Substitutions in a minibinder against recombination protein RecR

Target, RecR from Pseudomonadota (possibly a single domain of the protein): MRDLLDVKRDPATLCVVEAPVDVMAIEQSASFRGHYYVLMGHLSPIDGIGPEQLGLDALCERFDAGEINEVILATNPTVEGEATAYYISERARSAEITVSRIAHGVPLGGELEYTDANTLAHALSGRTVMRE

Starting binder, 77 residues: QLEEKLKKFFEKYGKYYARVQYKRLDEKLKENGIDEKVDESSKPNYKEFYLYYQELLEALKKKDKEKIKELIKILNQ

The predicted pose of the binder on its target:
């Protein structure tokens, strides 16, 4: 909780990140006012980490409850992060949720934690709706 | 051990990885002026694609055009 007096956070906009440090990075860099969902990981063939290990069944139940209007997929721009975003986007679009993916200015293969605040703010601001 | 983990993962979730790898590979091939394409529509083995993807990325870094073409040919079989 950033501010006990800030009751204007939008619970219908959900930003999905891989780790808690990514929340801190986005909070430092942006005027984002929605909620976060922290995966604590990503899809990983080598580690055997699938959607079940990431708790995505519970997330998808929230999608189906109709309380979320937009999901912003802010996983890292790695193959793992993009594959994770693709999986989540497919489920969210099935529930008619608007899905966006952060882009622009975050180096391919990079992690949000190591991206400076201005670059991350621009990438979040320039997010695009995923169409497929 | 590793082979078994990869097989289990790709039986269930392979399409999510393969699509990302295909998109990134297509971008890399275009960036390097390579006209050959990996045909995703005929690629049935996501595990094989995952394994050859890394080898193809290395060949691209080295600008080994003959190896790139060989790997694309294998992936299109």
């Amino acid at each position: 909780m950033r501010d006990l007096l800030d009751v204007k956070r939008d619970p219908a906009t959900l930003c999905v990140v891989e780790a808690p440090v990514d929340v801190m990075a986005i909070e430092q860099s942006a005027s984002f006012r929605g909620h976060y969902y922290v995966l604590m990981g990503h899809l990983s063939p080598i580690d055997g980490i699938g959607p079940e290990q990431l708790g995505l069944d519970a997330l998808c139940e929230r999608f189906d409850a109709g309380e979320i209007n937009e999901v912003i997929l802010a996983t890292n721009p790695t193959v793992e992060g993009e594959a994770t975003a693709y999986y989540i986007s497919e489920r969210a679009r099935s529930a008619e949720i608007t899905v966006s993916r952060i882009a622009h200015g975050v180096p391919l293969g990079g992690e949000l934690e190591y991206t400076d605040a201005n670059t991350l703010a621009h990438a979040l601001s320039g997010r695009t709706v995923m169409r497929e | 051990q590793l082979e078994e983990k990869l097989k289990k993962f790709f039986e269930k979730y392979g399409k999510y990885y393969a699509r990302v790898q295909y998109k990134r590979l297509d971008e890399k091939l275009k960036e390097n002026g390579i006209d050959e394409k990996v045909d995703e529509s005929s690629k049935p083995n996501y595990k094989e694609f995952y394994l050859y993807y890394q080898e193809l990325l290395e060949a691209l870094k080295k600008k080994d055009k003959e190896k790139i073409k060989e790997l694309i040919k294998i992936l299109n079989q």

The site on RecR had two main parts. One was a loop running from L43 to G50, with P45 at its centre and P51 and E52 just beyond it. The other was a helix that presented the nonpolar V79 and A83 and the aromatic Y86 and Y87 among the charged E80, E82, E90 and R91.

The starting binder met this site mostly with helix 1. Its L6, F9 and F10, joined by Y50 from helix 2, gathered around target P45. Binder Y17 spanned the loop and the helix, while K15, Y16, R19, V20 and R24 lay along the target helix. All structures and interface effects described here were computed, not measured. Each trial was built on and compared with the best design up to that point, called the reference.

Trial 1. F9M/Y13R replaced two aromatic residues in binder helix 1. F9 had rested on target P45, and Y13 had lain against target P51 while hydrogen bonding to E52. The predicted effect was negative, and the starting design remained the reference. The variant could not be placed on the target with confidence, so its contacts were unknown. Flexible side chains may have covered the prolines less well than flat rings, although the effects of the two substitutions could not be separated.

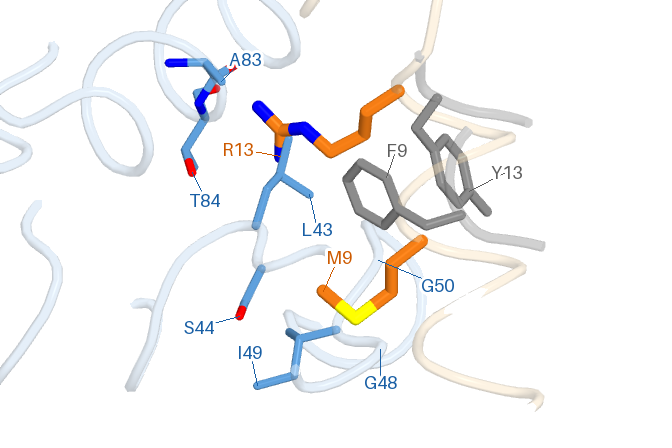
F9M/Y13R overlaid on the reference pose, with old side chains in gray, new ones in orange and target residues, including L43, S44, G48 and I49, in blue. Throughout, dashed lines are the polar contacts of just the one model drawn; a bond that most other predictions lack is treated as absent in the text.

Trial 2. L6K put a charged side chain in helix 1, where leucine had touched target P45. The substitution was predicted to be deleterious and was dropped. No reliable binding arrangement emerged. A proline ring offers nothing to pair with a charge, so the likely cost was that of bringing a strongly hydrated amino group to a nonpolar contact.

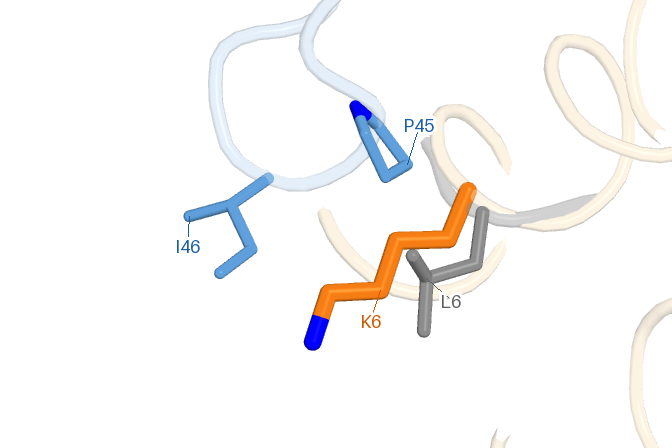
L6K beside target P45 and I46.

Trial 3. Y13Q exchanged the binder tyrosine that met target P51 and E52 for a smaller, polar amide. Its predicted effect was negative, leaving the reference unchanged. The modelled complex was too uncertain to show what glutamine did. Since glutamine can still form hydrogen bonds, the result suggested that the useful part of Y13 was the ring lying against P51.

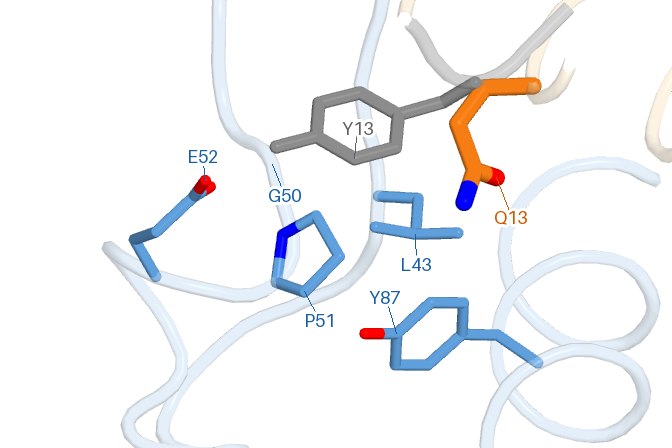
Y13Q overlaid on the reference pose, with target L43, G50, P51, E52 and Y87.

Trial 4. L6Y/V20A enlarged one helix 1 side chain and shortened another. L6 had contacted target P45, and V20 had sat against V79, E82 and A83 on the target helix. The pair was predicted to be deleterious and was not kept. There was no dependable placement from which to read new contacts. Tyrosine may have crowded the residues around the proline, alanine may have left a gap against the helix, or both.

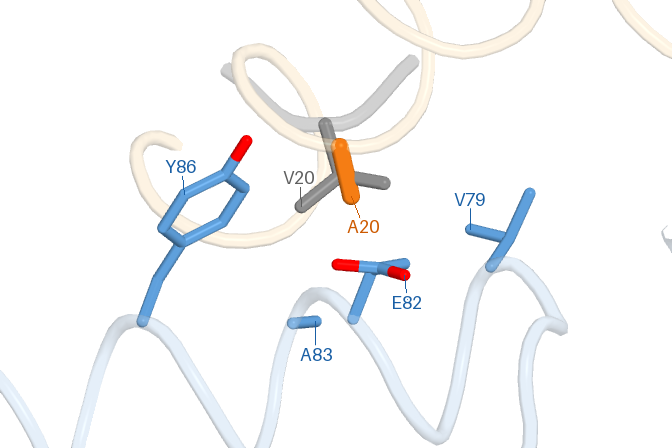
V20A with target V79, E82, A83 and Y86.

Trial 5. Y17F removed a hydroxyl from the middle of the interface. Binder Y17 had hydrogen bonded to the backbone of target L43 and fitted among L43, P45, V79, E80 and A83. The predicted effect was positive, and this variant became the reference. F17 kept the same packing partners. Elsewhere, binder Y16 reached target A83, Y53 reached V79 and Y50 formed a hydrogen bond to E80, while Y13 lost its bond to E52. An enclosed hydroxyl must give up its water and meet a strict bonding geometry, so a plain ring may have settled more easily between loop and helix.

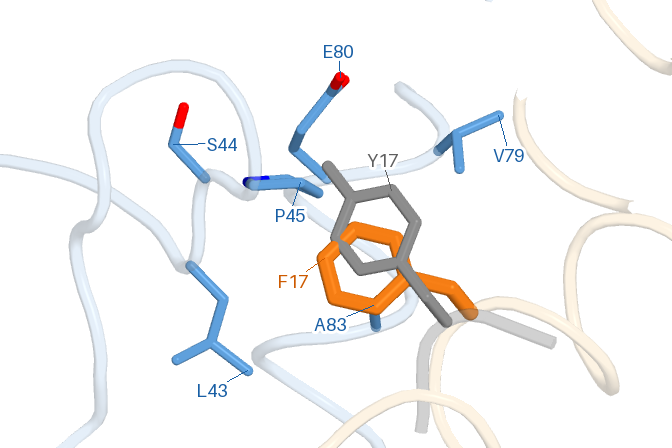
Y17F among target L43, S44, P45, V79, E80 and A83.

Trial 6. F9W placed a larger ring in helix 1, where phenylalanine now touched target S44 and P45. The substitution was predicted to be roughly neutral, so the reference retained F9. Tryptophan spread over target L43, S44, P45 and G48 and hydrogen bonded to the backbone of I49. Binder V20 gained contact with target A83, but the bond from binder Y50 to target E80 disappeared. The gains and the loss may have offset each other in this background.

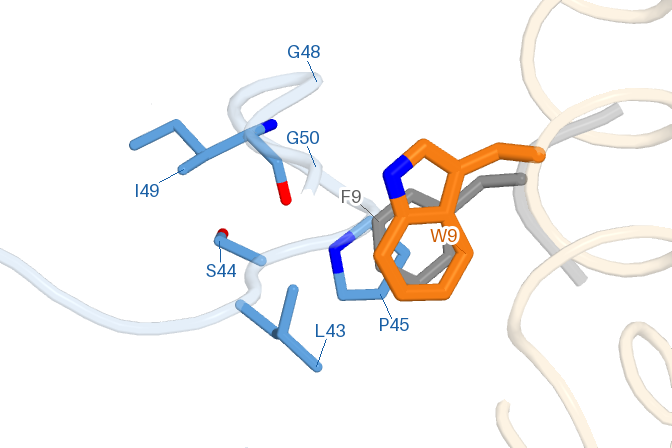
F9W against the target loop residues L43, S44, P45, G48, I49 and G50.

Trial 7. F10Y/Y53F added a hydroxyl in helix 1 and removed one in helix 2. Binder F10 had leaned on target P45, and Y53 on target V79. The predicted effect was strongly negative, and neither substitution was retained. The binder no longer had a well-defined position on RecR. An unpaired polar group near P45 was one plausible cause and the loss of a useful hydroxyl at position 53 was another, but the trial did not distinguish them.

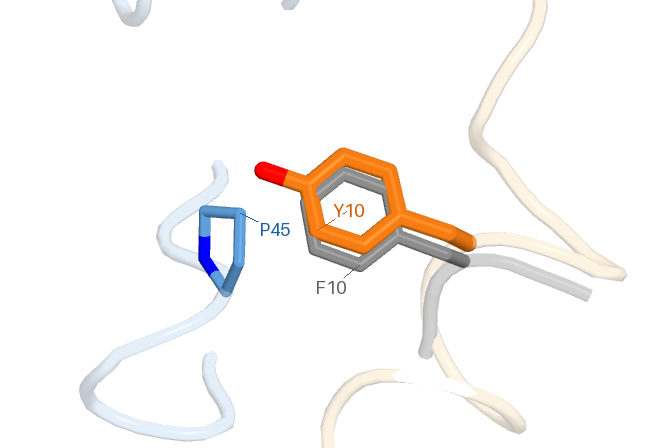
F10Y next to target P45.

Trial 8. L6F/F17W added bulk at two positions in helix 1. L6 had bordered target P45, while F17 had occupied the space between target L43, P45, V79, E80 and A83. This combination was predicted to be strongly deleterious and was discarded. No trustworthy model of the complex resulted. The space that held a phenyl ring at position 17 may have been too tight for an indole, though a rigid ring at position 6 could also have disturbed the fit.

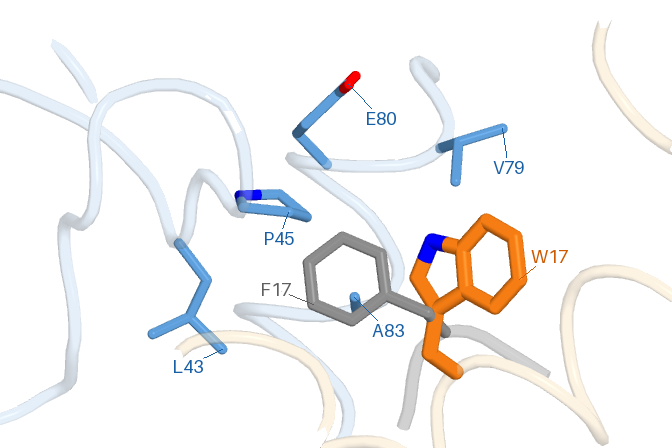
F17W overlaid on the reference pose, with target L43, P45, V79, E80 and A83.

Trial 9. F10V/Y16F trimmed two aromatic residues in helix 1. F10 had contacted target P45, and Y16 had lain across target A83, Y86, Y87 and E90, with a hydrogen bond to E90. The reference stood, as the predicted effect was strongly negative. The variant's placement was too doubtful for contacts to be assigned. Valine offers less surface than phenylalanine and is less suited to a helix, while phenylalanine at position 16 cannot hydrogen bond to glutamate through its side chain. Either change could have been responsible.

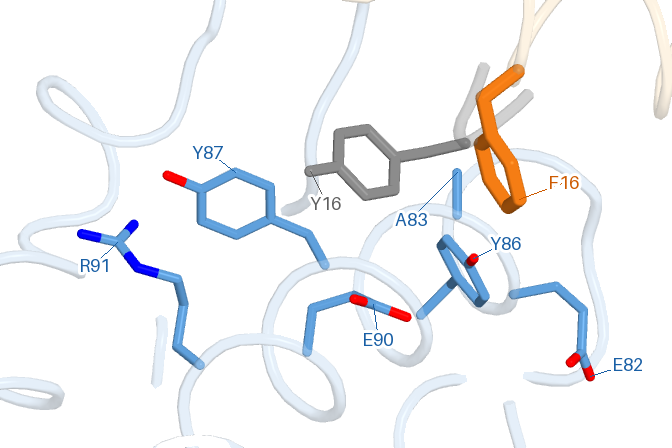
Y16F with target E82, A83, Y86, Y87, E90 and R91.

Trial 10. L6M/K23R made two conservative changes in helix 1, at a leucine that touched target P45 and a lysine with no consistent partner on the target. The pair was predicted to be beneficial, and both substitutions joined Y17F in the reference. M6 still met P45, and R23 made no persistent contact at this stage, so the contacts did not explain the gain. Methionine, nonpolar and flexible, may have adapted well to the proline, but neither substitution was tested alone.

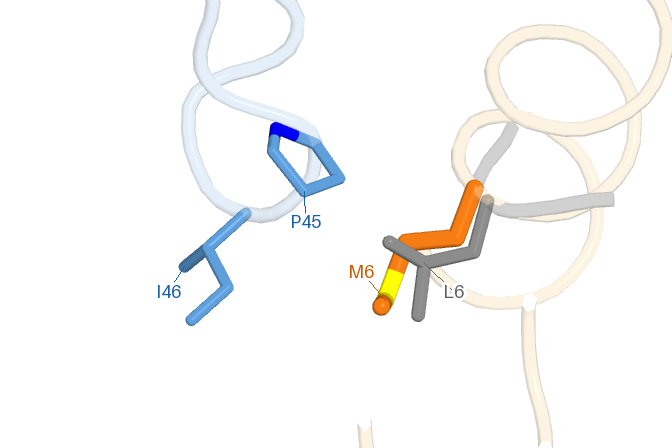
L6M beside target P45 and I46.

Trial 11. R19K/D39K altered helix 1 and a binder loop. R19 had both lain against and hydrogen bonded to target Y86, whereas D39 had no lasting contact with RecR. The predicted effect was positive, and both were carried forward. K19 stayed against Y86 without the hydrogen bond, and K39 found no regular partner. Binder F9 gained target L43, and V20 gained A83 and Y86. Binder R24 let go of target P77 and T78, and Y50 left P45. A small reseating of helix 1 may have helped, as may a more positive binder facing a glutamate-rich site, but the share due to each substitution was unknown.

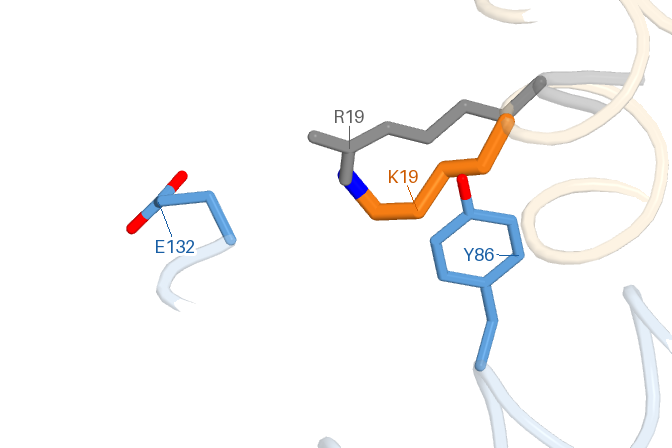
R19K with target Y86 and E132.

Trial 12. F49Y added a hydroxyl to a helix 2 ring that rested on target V79. This single substitution was predicted to be strongly deleterious and was rejected. Y49 did not hold the contact, and the binder shifted on the target. Binder Y53 lost target P45 and I46, and V20 lost Y86. New contacts from binder Q21 to V79, R24 to the P77 backbone and Y50 to P45 did not compensate. The hydroxyl was probably hard to accommodate near the nonpolar valine, with consequences across the interface.

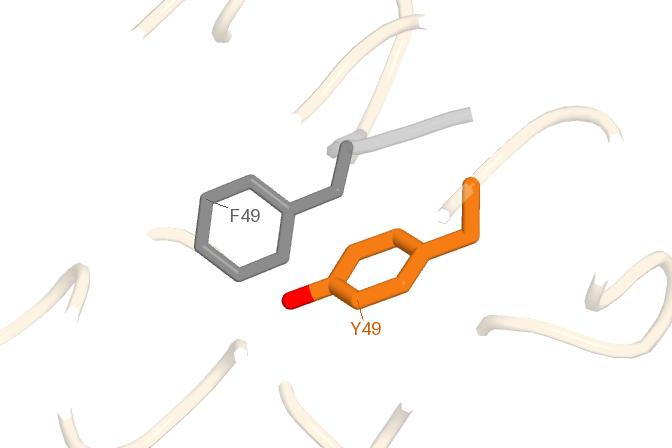
F49Y with the reference binder overlaid on the variant's pose and no target residue near enough to be drawn.

Trial 13. E27M replaced a helix 1 glutamate that had no stable target contact with a nonpolar side chain. The predicted effect was about neutral, and E27 stayed in the reference. Methionine only grazed target L108, probably burying too little surface at this edge of the site to matter.

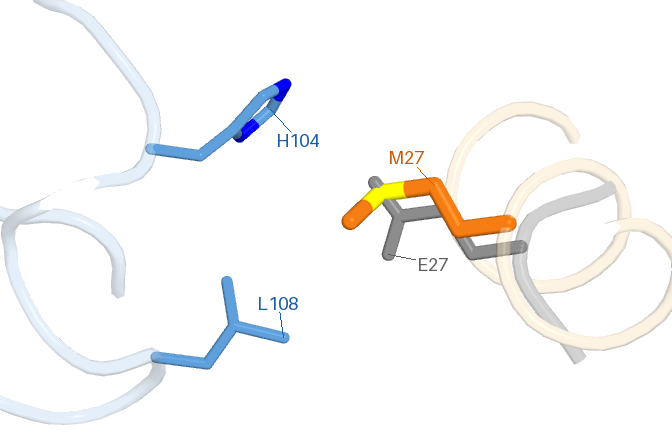
E27M near target H104 and L108.

Trial 14. F9W was tried again, on a reference that had since acquired L6M/K23R and R19K/D39K. Here binder F9 touched target L43, S44 and P45. This time the substitution was predicted to be beneficial, and it entered the reference. W9 kept those partners, extended to target G48 and I49, and hydrogen bonded to the I49 backbone. Binder Y13 gained target G50, and E27 bonded to H104. Binder N76 traded a backbone hydrogen bond with target G109 for a bond to the backbone of V79. The broad indole and its NH group appeared well suited to a loop with exposed backbone, although the contrast with trial 6 suggested that the benefit depended on the rest of the binder.

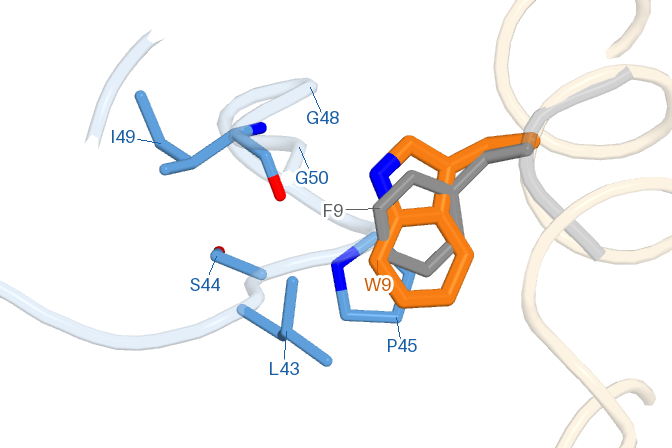
F9W with target L43, S44, P45, G48, I49 and G50.

Trial 15. Q21Y/L57M changed a helix 1 glutamine with no regular target partner and a helix 2 leucine that sat on target I46. The predicted effect was strongly negative, and the pair was set aside. Y21 reached target V79, while M57 failed to maintain the contact with I46. Binder F17 gained target L43, V20 gained V79 and R24 bonded to the P77 backbone. However, binder F49 lost V79, M6 lost P45 and E27 lost its bond to H104. The new ring may have drawn the binder out of its earlier seating, and the loss at I46 may have added to the cost.

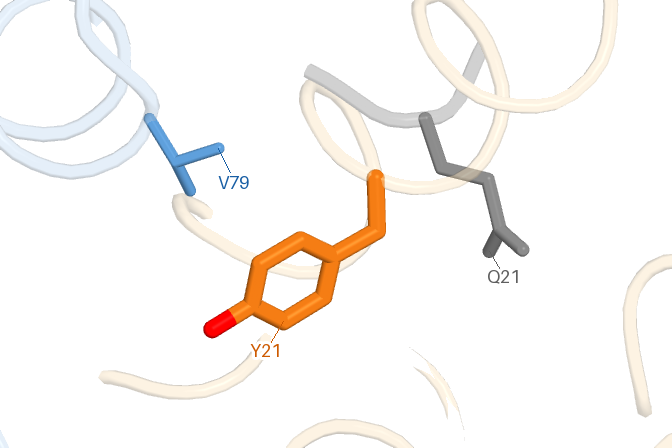
Q21Y, from Q21Y/L57M, beside target V79.

Trial 16. Q21Y/E40F combined the same helix 1 substitution with one in a binder loop. Neither original residue had engaged the target consistently. The variant was predicted to be strongly deleterious, and the reference was kept. Y21 again met target V79, and F40 made no sustained contact. Binder F17, V20 and R24 made the same gains as in trial 15, M6 and E27 suffered the same losses, and Y13 left target G50. The repeated pattern pointed to Q21Y as the likely cause, although it was never tested alone.

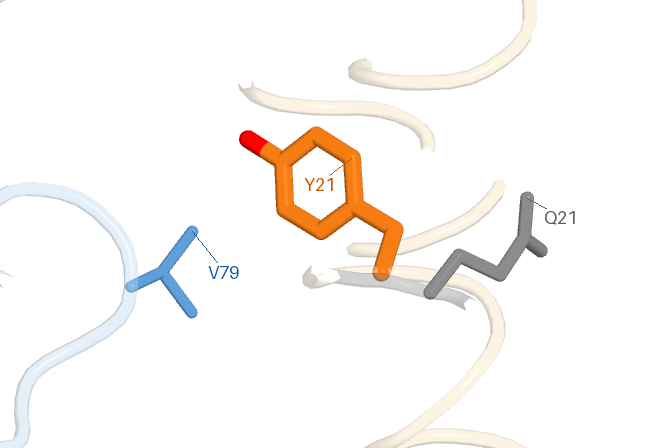
Q21Y, from Q21Y/E40F, beside target V79.

The best design overall came from trial 14 and carried L6M/F9W/Y17F/R19K/K23R/D39K. Relative to the starting binder, the combined predicted effect was strongly positive, and the interface was modelled with confidence.

Final binder: QLEEKMKKWFEKYGKYFAKVQYRRLDEKLKENGIDEKVKESSKPNYKEFYLYYQELLEALKKKDKEKIKELIKILNQ

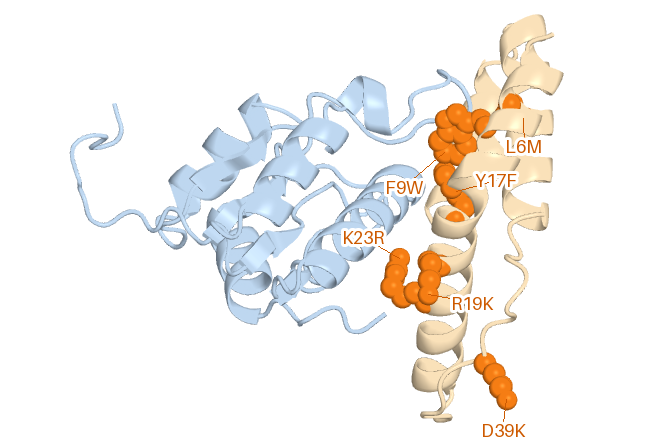
The whole final complex, with the target in pale blue, the binder in pale orange and side chains that differ from the start as orange spheres.

On the target loop, the predictions favored a nonpolar, largely aromatic cover. Binder M6, W9, F10, F17 and Y53 surrounded target P45, and Y53, L56, L57 and L60 enclosed I46. A ring at binder position 13 suited target G50 and P51. Position 17 did best as phenylalanine, bridging the loop and helix without a hydroxyl. Tryptophan at position 9 added a hydrogen bond to the loop backbone, but was favored only in the later background.

On the target helix, the favored design matched nonpolar groups at the centre and polar groups at the rim. Binder F49 covered target V79, V20 sat against A83 and Y86, and K19 lay on Y86. Binder Y16 packed along the helix and hydrogen bonded to target E90 and R91, while Y53 bonded to E80. In the final model, binder K15 and R23 formed salt bridges with target E90 and E82, respectively.

The predictions most directly disfavored lysine at binder position 6, glutamine at 13 and tyrosine at 49. Paired substitutions gave less certain warnings against rings at 6 and 21, tryptophan at 17, alanine at 20 and changes to F10, Y16 or Y53. Overall, they favored side chains that preserved the close fit around target P45 and V79 over those that added a contact while disturbing it.